Antibody substitutions against a Hyphomonadaceae Ryr domain protein

The binder covers a surface of helices and loops on a ryanodine receptor Ryr domain-containing protein from Hyphomonadaceae. The helices present a mix of hydrophobic and polar side chains, and beside them runs a long loop rich in lysine and aspartate.

Target sequence: MDDAKLTAIARTVHEAMRGWVKAHDGTATPAWANAPKWMKDSSRESVLFAINNPDAPHSAQHDQWMEQKKRDGWTFGKTKDADKKTHPMLIPYDELPEFEQRKDAIVKALALSLSKPL

Starting antibody Fv: VH: EVQLQQSGPGLVKPSQTLSLTCAISGDFADSLFISWNWIRQSPSRGLEWLGRTYFRYKGDNDYAVSVKSRITINPDTSKNQFSLQLNSVTPEDTAVYYCARRLLLRISFKDFDGMNVWGQGTMVTVSS VL: QAVVTQPASVSGSPGQSITISCTGTSSDIGDFGSVSWYQQHPGKAPKLIIYEVSKQPSGISYRFSGSKSGNTASLTISGLQAEDEANYYCSSNSYLTSFGGGTKVTVL

Here is the predicted structure of the unmutated complex.
Amino acid sequence: MDDAKLTAIARTVHEAMRGWVKAHDGTATPAWANAPKWMKDSSRESVLFAINNPDAPHSAQHDQWMEQKKRDGWTFGKTKDADKKTHPMLIPYDELPEFEQRKDAIVKALALSLSKPL
Amino acid sequence: EVQLQQSGPGLVKPSQTLSLTCAISGDFADSLFISWNWIRQSPSRGLEWLGRTYFRYKGDNDYAVSVKSRITINPDTSKNQFSLQLNSVTPEDTAVYYCARRLLLRISFKDFDGMNVWGQGTMVTVSS
Amino acid sequence: QAVVTQPASVSGSPGQSITISCTGTSSDIGDFGSVSWYQQHPGKAPKLIIYEVSKQPSGISYRFSGSKSGNTASLTISGLQAEDEANYYCSSNSYLTSFGGGTKVTVL
Repeated sequence: MDDAKLTAIARTVHEAMRGWVKAHDGTATPAWANAPKWMKDSSRESVLFAINNPDAPHSAQHDQWMEQKKRDGWTFGKTKDADKKTHPMLIPYDELPEFEQRKDAIVKALALSLSKPL
Repeated sequence: EVQLQQSGPGLVKPSQTLSLTCAISGDFADSLFISWNWIRQSPSRGLEWLGRTYFRYKGDNDYAVSVKSRITINPDTSKNQFSLQLNSVTPEDTAVYYCARRLLLRISFKDFDGMNVWGQGTMVTVSS
Repeated sequence: QAVVTQPASVSGSPGQSITISCTGTSSDIGDFGSVSWYQQHPGKAPKLIIYEVSKQPSGISYRFSGSKSGNTASLTISGLQAEDEANYYCSSNSYLTSFGGGTKVTVL
């Protein structure tokens, strides 16, 4: 996939997630044009992960992230704390709020659909 | 968008209880990833975190050691607000008190984490 | 009971770059893996401008950047402007939050 197509898909995913978060709890995040580089990169990484793992379950991104955090010595904590290596999302996927689970499902659906030839 | 509005008395006598309320307006979701904090600011100590509560983890609060024996923070989901009570105050508790939301927002493999919404501040003077 | 140290003041001319340091004091509180920076204008609440050492929230100018080396975090303001004149606070966003004493930035 060329870089321009990946970026176009990532922009679409970003805007969908922006709308989803705004609709859920009113949190405003920047539009793609105003988003910082790390946020654009995060959306591109999410799309690439979905495209490279088309048959994986919706939990796959979370599961992989959790495994890496655990290898790095992170454990669950109510507050993210890099000094003590605690993170509130270090819980099984099924225990995440449905809002968070649905974000993963939507990202995967958009990435796979938009990456296919017409 | 979320906004925080503070209320409570600006003058408290020594040995009494300081009580403040922070009202939350805008869309509000009960989330594992939000904590509701009290911070105070004085010329001598600067910004000082006092404690936090969680609507998801009612009663499982975190408090700064310096005030742990005197502080209570209470969430109230039905009123979309949370409160601060600081017992047995002295003039050293004179400060501007702020409430703040700490949000952890997942964005794929990266996240945002910060106190990104603050109340307007309440000047509290402890004096006779 | 963490203590982080900032200079009391820093000044610069319009268009210049300035840097504010934030230094931890011990192994329990000297690790700046989760450093944030706040800007506070007089009479206003603090405003988050940098989180997790170097990341910007939405709506923050790219002129604000953060870095870390050892036990010292740094905030750099490039292209200094009059509206940057304010107090700046670093904080550890660990389990128990610790704030620096603040740095007054003066634009000459």

Binder residues carry HC or LC for the heavy or light chain, and residues without a label belong to the target. Numbering is sequential along each chain and follows no antibody scheme. Every structure here, and every gain, loss or lack of effect, is estimated by computation rather than measured. Each design is built on the best so far, the incumbent, and compared with it.

Design 1 combines HC R106Y and LC S58A. HC Arg106 lies against Met89 and forms salt bridges with Glu100 and Asp104, while LC Ser58 touches Pro30. The pair is expected to hurt. No reliable pose emerges, but losing a positive charge beside acidic residues is a plausible cause.

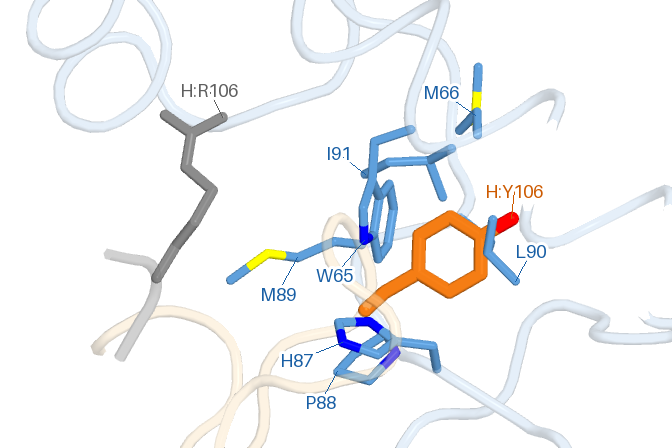
HC R106Y overlaid on the earlier pose near Trp65, His87 and Met89, with the old side chain gray, the new one orange and target residues blue. Dashes in these pictures mark polar contacts in a single prediction; the text counts only contacts that most of the models share.

Design 2 makes HC R52Y and LC S92A, where the original residues only graze Thr79 and Asp83, respectively. These substitutions are expected to hurt. The new arrangement is uncertain, and such faint contacts do not explain the loss.

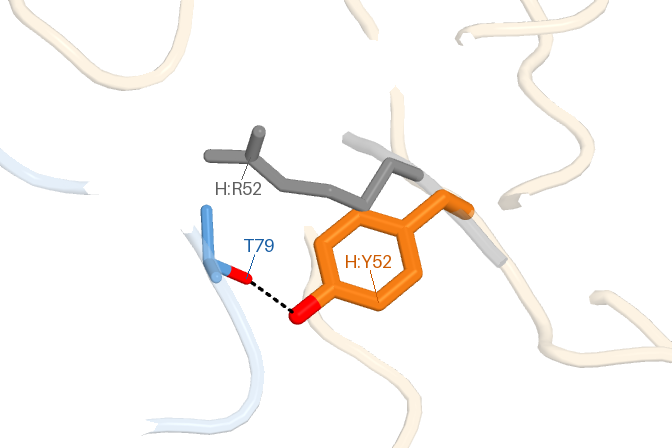
HC R52Y beside target Thr79.

Design 3 pairs HC R106F with HC D111L. The arginine bridges to Glu100 and Asp104, and the aspartate pairs with Lys80 and hydrogen-bonds to His87. Replacing both is expected to hurt. The complex cannot be modelled with confidence, though hydrophobic side chains would presumably leave those target charges without partners.

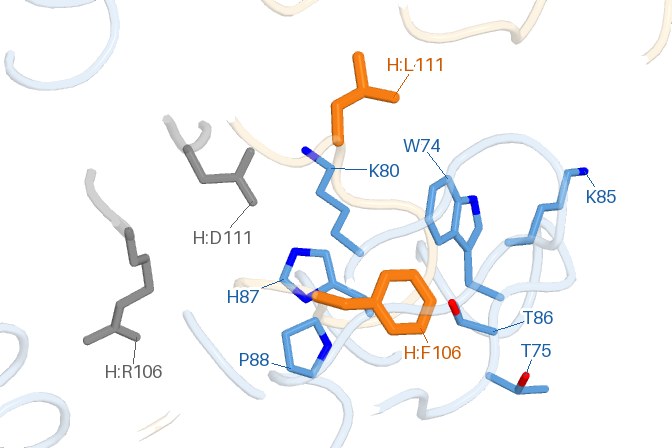
HC R106F and HC D111L overlaid on the earlier pose, with Lys80, His87 and Pro88.

Design 4 introduces HC L103Q and HC F109Q. HC Leu103 brushes Thr27, and HC Phe109 rests against Glu45, Phe49 and Gln61. The change is expected to hurt. New contacts are unresolved, but flexible, polar glutamine may be a poor replacement for hydrophobic packing.

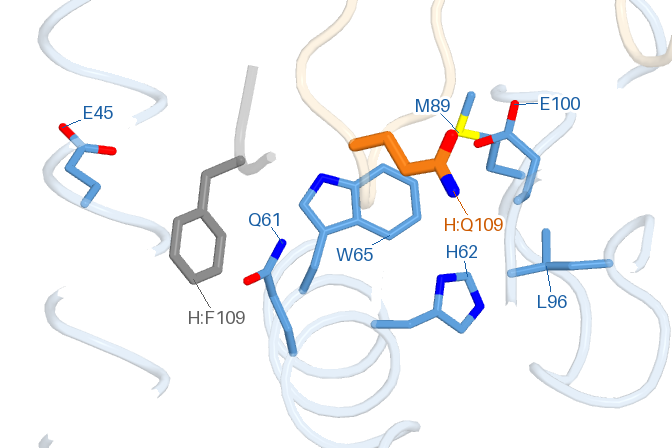
HC F109Q overlaid on the earlier pose near Glu45, Gln61 and Trp65.

Design 5 carries HC L104I and HC I107L. HC Leu104 nestles among Lys80, His87, Pro88 and Met89, while HC Ile107 touches Trp38 and bonds through its backbone to Ser42. Conservative as it is, the exchange is expected to hurt. Altered branching may spoil the fit at either site, though there is no dependable pose to show it.

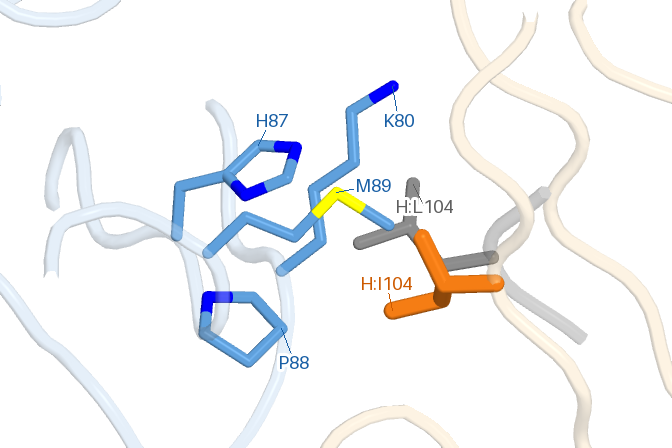
HC L104I among Lys80, His87, Pro88 and Met89.

Design 6 shortens two leucines with HC L32V and HC L104V. The first touches Pro97, and the second sits by His87 and Met89. The expected effect is neutral, so the incumbent stays. The pose is uncertain, but smaller aliphatic side chains seem tolerable in this combination.

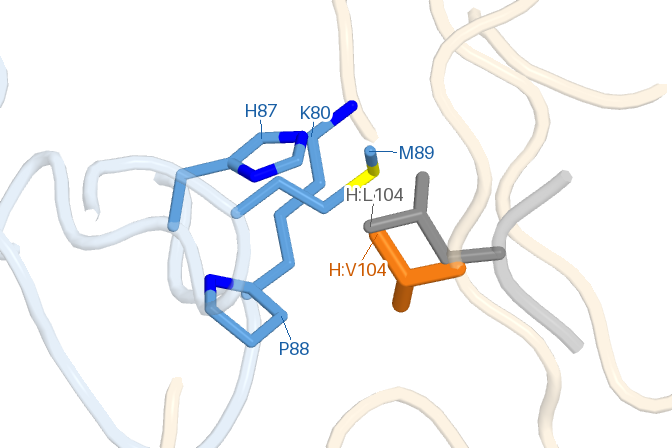
HC L104V with Lys80, His87, Pro88 and Met89.

Design 7 makes the same leucines, by Pro97 and by His87 and Met89, aromatic through HC L32F and HC L104Y. This is expected to hurt. No trustworthy structure is available, but the contrast with valine suggests that at least one site has little room for a ring.

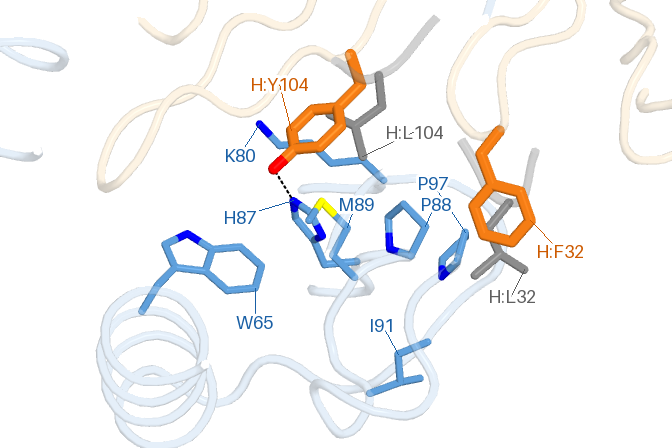
HC L104Y and HC L32F with Trp65, His87, Met89 and Pro97.

Design 8 joins HC R52N to LC S94K. HC Arg52 just reaches Thr79, and LC Ser94 lies against Asp83. Together the substitutions are expected to hurt. A lysine near an aspartate might look attractive, but its placement is unresolved and the cause of the loss is unclear.

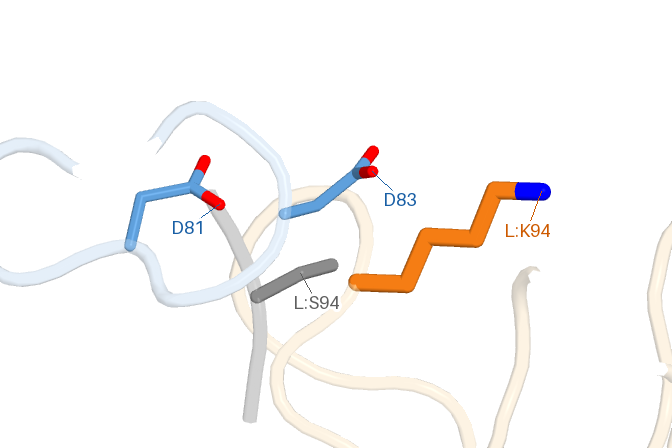
LC S94K near Asp81 and Asp83.

Design 9 makes HC K110S and LC S54D. HC Lys110 leans on Trp38, whereas LC Ser54 has no lasting target contact. The pair is expected to help, and this design becomes the incumbent. HC Ser110 still touches Trp38, and LC Asp54 finds no steady partner. Neighbouring HC Phe109 gains a backbone hydrogen bond to Ser42 and packing against Ser46, while HC Phe33 leaves Glu100. The smaller serine may let the HC CDR3 loop settle against the helix, although neither substitution is tested alone.

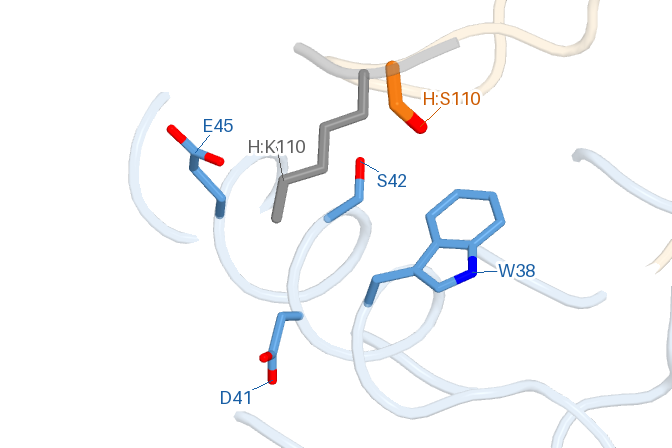
HC K110S beside Trp38, Asp41, Ser42 and Glu45.

Design 10 tries HC A29W and HC F109H. HC Ala29 touches His24, and the HC Phe109 ring contacts Glu45, Ser46, Phe49 and Gln61. The combination is expected to hurt. The tryptophan makes no stable contact, and the histidine only skims Ser42, Glu45, Gln64 and Trp65. Lost packing is the likely reason, consistent with the earlier glutamine at HC 109.

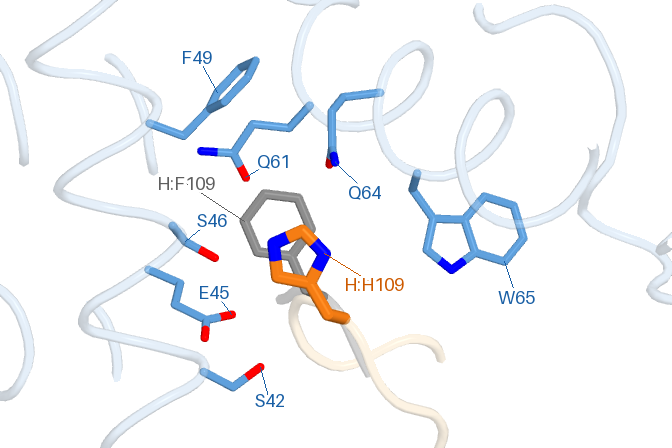
HC F109H with Ser42, Glu45, Phe49, Gln61 and Trp65.

Design 11 combines HC D111K and LC F32N. HC Asp111 engages Lys80 and His87, while LC Phe32 grazes Ala82 and Asp83. These changes are expected to hurt. The lysine lies against Trp65 and Met89, and the asparagine against Trp74. The bridge to Lys80 disappears, as does that between HC Asp62 and Lys78, which probably outweighs the new contacts.

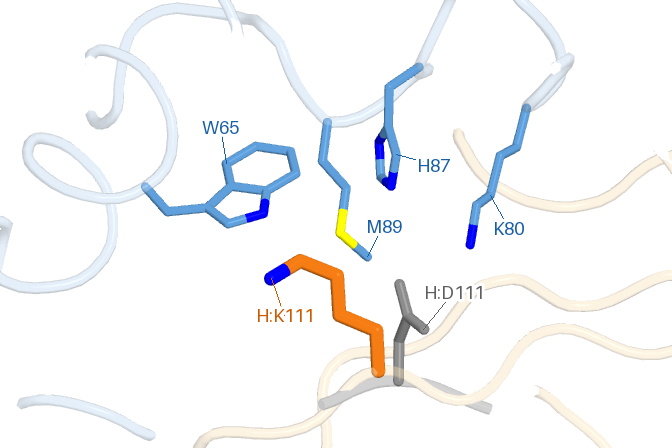
HC D111K with Trp65, Lys80, His87 and Met89.

Design 12 carries HC R102E and LC Q56R. HC Arg102 hydrogen-bonds to the backbone of Lys80, and LC Gln56 has no regular partner. The pair is expected to hurt badly. The pose is unreliable, but glutamate cannot donate the arginine's hydrogen bond and might be repelled by the loop's aspartates.

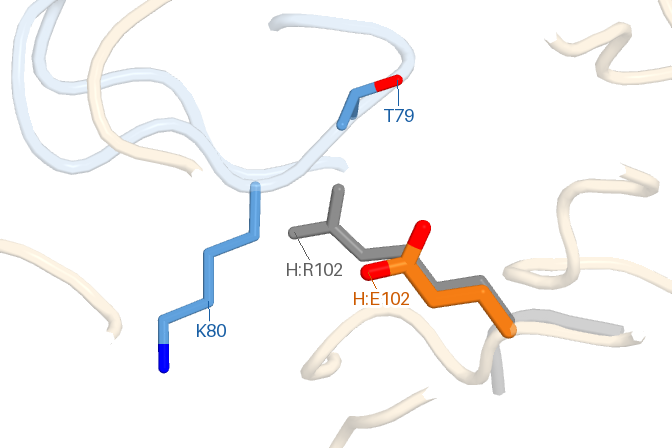
HC R102E overlaid on the earlier pose beside Thr79 and Lys80.

Design 13 introduces HC I107W and LC S94G. In the incumbent, HC Ile107 offers only its backbone bond to Ser42, and LC Ser94 lightly touches Asp81 and Asp83. The substitutions are expected to help, and both are carried forward. HC Trp107 keeps the backbone bond and fits among His14, Met17, Arg18, Thr29 and Met39, while LC Gly94 merely brushes Thr79 through Asp81. The large indole plausibly fills a pocket that isoleucine leaves open, offsetting lost contacts such as HC Leu104 with His87, though the glycine may contribute too.

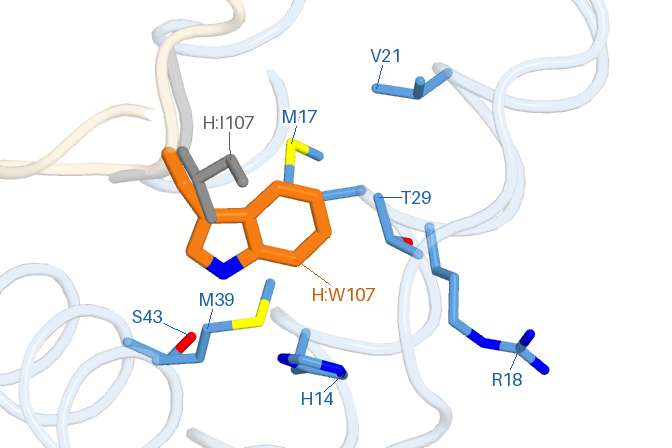
HC I107W among His14, Met17, Arg18, Thr29 and Met39.

Design 14 makes HC G114A and LC K55A. HC Gly114 has no persistent target contact, and LC Lys55 rests on Trp38. The two alanines are expected to help and pass into the new incumbent. LC Ala55 touches Pro36, while HC Ala114 still lacks a partner. Elsewhere, HC Glu1 reaches Gly26 and HC Arg101 bonds to Thr27. HC Arg106 gains a hydrogen bond to His62, gives up its bonds to Glu100 and escapes the like charge of Lys103. The benefit may therefore come from a resettling of the interface.

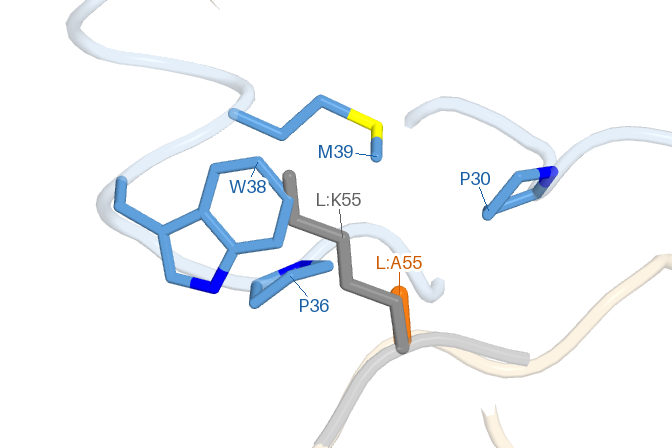
LC K55A near Pro30, Pro36, Trp38 and Met39, with the old binder overlaid on the new pose.

Design 15 pairs HC S108L with LC Q56R. HC Ser108 sits against Ser42, and LC Gln56 now grazes Pro30. Little change is expected, and neither substitution is kept. The leucine reaches Val13, Ser43, Ser46 and Val107, but HC Trp107 loses its backbone bond to Ser42, perhaps cancelling the gain. The arginine only skims Pro30 and Asn34, and its apparent tolerance here points toward HC R102E as the trouble in design 12.

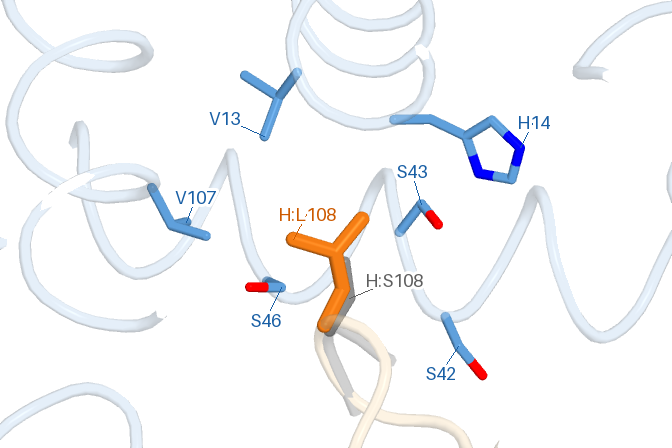
HC S108L with Val13, Ser42, Ser43, Ser46 and target Val107.

Design 16 tries HC S110N and LC E52D. Both original residues touch Trp38; the serine also bonds through its backbone to Ser42, and the glutamate bridges to Lys80. This is expected to hurt severely. HC Asn110 still contacts Trp38 and Ser42, but LC Asp52 loses its hold on the target. HC Phe109 also leaves Ser46, and HC Phe112 and HC Asn116 leave Thr27. Aspartate is probably too short to reach Lys80, and the larger asparagine may displace HC CDR3.

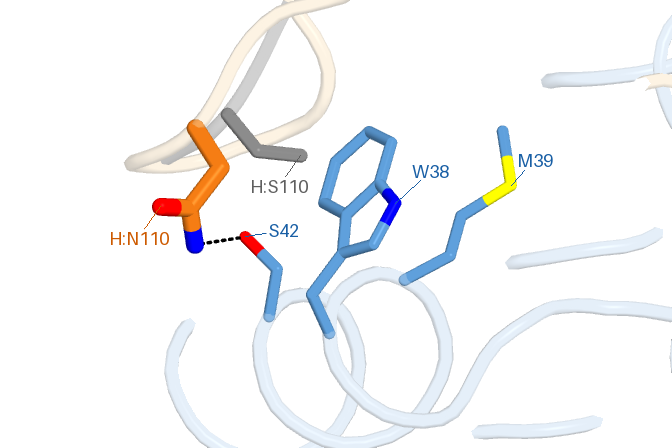
HC S110N beside Trp38, Met39 and Ser42.

Design 17 combines HC L105I and HC S108L. HC Leu105 contacts Val21 and Phe99, and HC Ser108 contacts Ser42. The pair is expected neither to help nor to hurt, so the incumbent stands. The isoleucine keeps the same partners, and the new leucine adds Val13, Met17, Ser43, Ser46 and Val107. That extra packing may be offset as HC Phe33 leaves Leu96 and HC Asp60 loses its backbone bond to Lys78.

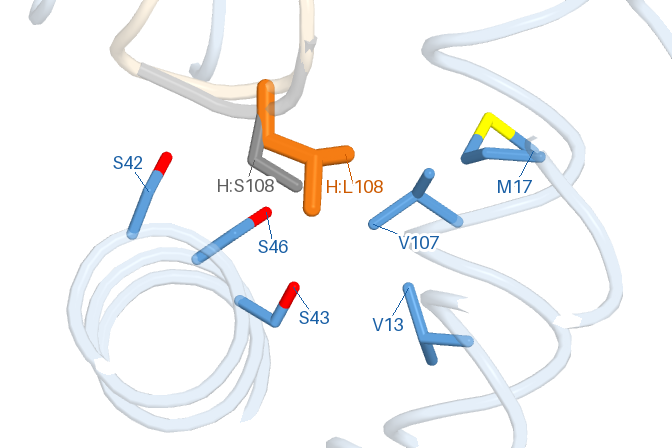
HC S108L among Val13, Met17, Ser42, Ser46 and target Val107.

The best overall is design 14, which carries HC I107W, HC K110S, HC G114A, LC S54D, LC K55A and LC S94G. It is predicted to be far better than the start, with a confidently modelled interface.

Final sequence: VH: EVQLQQSGPGLVKPSQTLSLTCAISGDFADSLFISWNWIRQSPSRGLEWLGRTYFRYKGDNDYAVSVKSRITINPDTSKNQFSLQLNSVTPEDTAVYYCARRLLLRWSFSDFDAMNVWGQGTMVTVSS VL: QAVVTQPASVSGSPGQSITISCTGTSSDIGDFGSVSWYQQHPGKAPKLIIYEVDAQPSGISYRFSGSKSGNTASLTISGLQAEDEANYYCSSNGYLTSFGGGTKVTVL

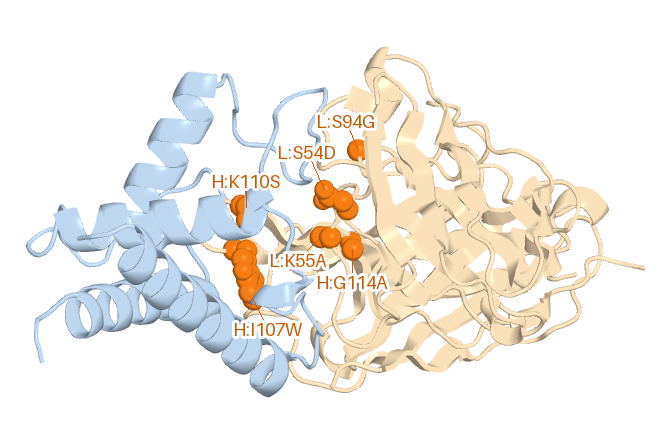
The final complex, with the target pale blue, the binder pale orange and side chains that differ from the start as orange spheres.

The predictions favor an interface centred on HC CDR3. They prefer tryptophan at HC 107 in the pocket by Met17 and Met39, phenylalanine at HC 109 against Glu45 and Gln61, and modest aliphatic side chains at HC 104 and HC 105. Small residues in place of lysine at HC 110 and LC 55 appear to suit the region around Pro36 and Trp38. Charged anchors complete the site: HC Asp111 and LC Glu52 for Lys80, HC Arg102 for that lysine's backbone, HC Asp60 and HC Asp62 for Lys78, and HC Arg106 for Asp104.

The predictions disfavor removing or reversing the charges at HC 102, HC 106 and HC 111, shortening LC Glu52, making HC 109 polar, and placing rings at HC 32 and HC 104 together. Extra hydrophobic bulk at HC 108 brings no expected gain. Because the substitutions come in pairs, each preference at a single position remains an inference.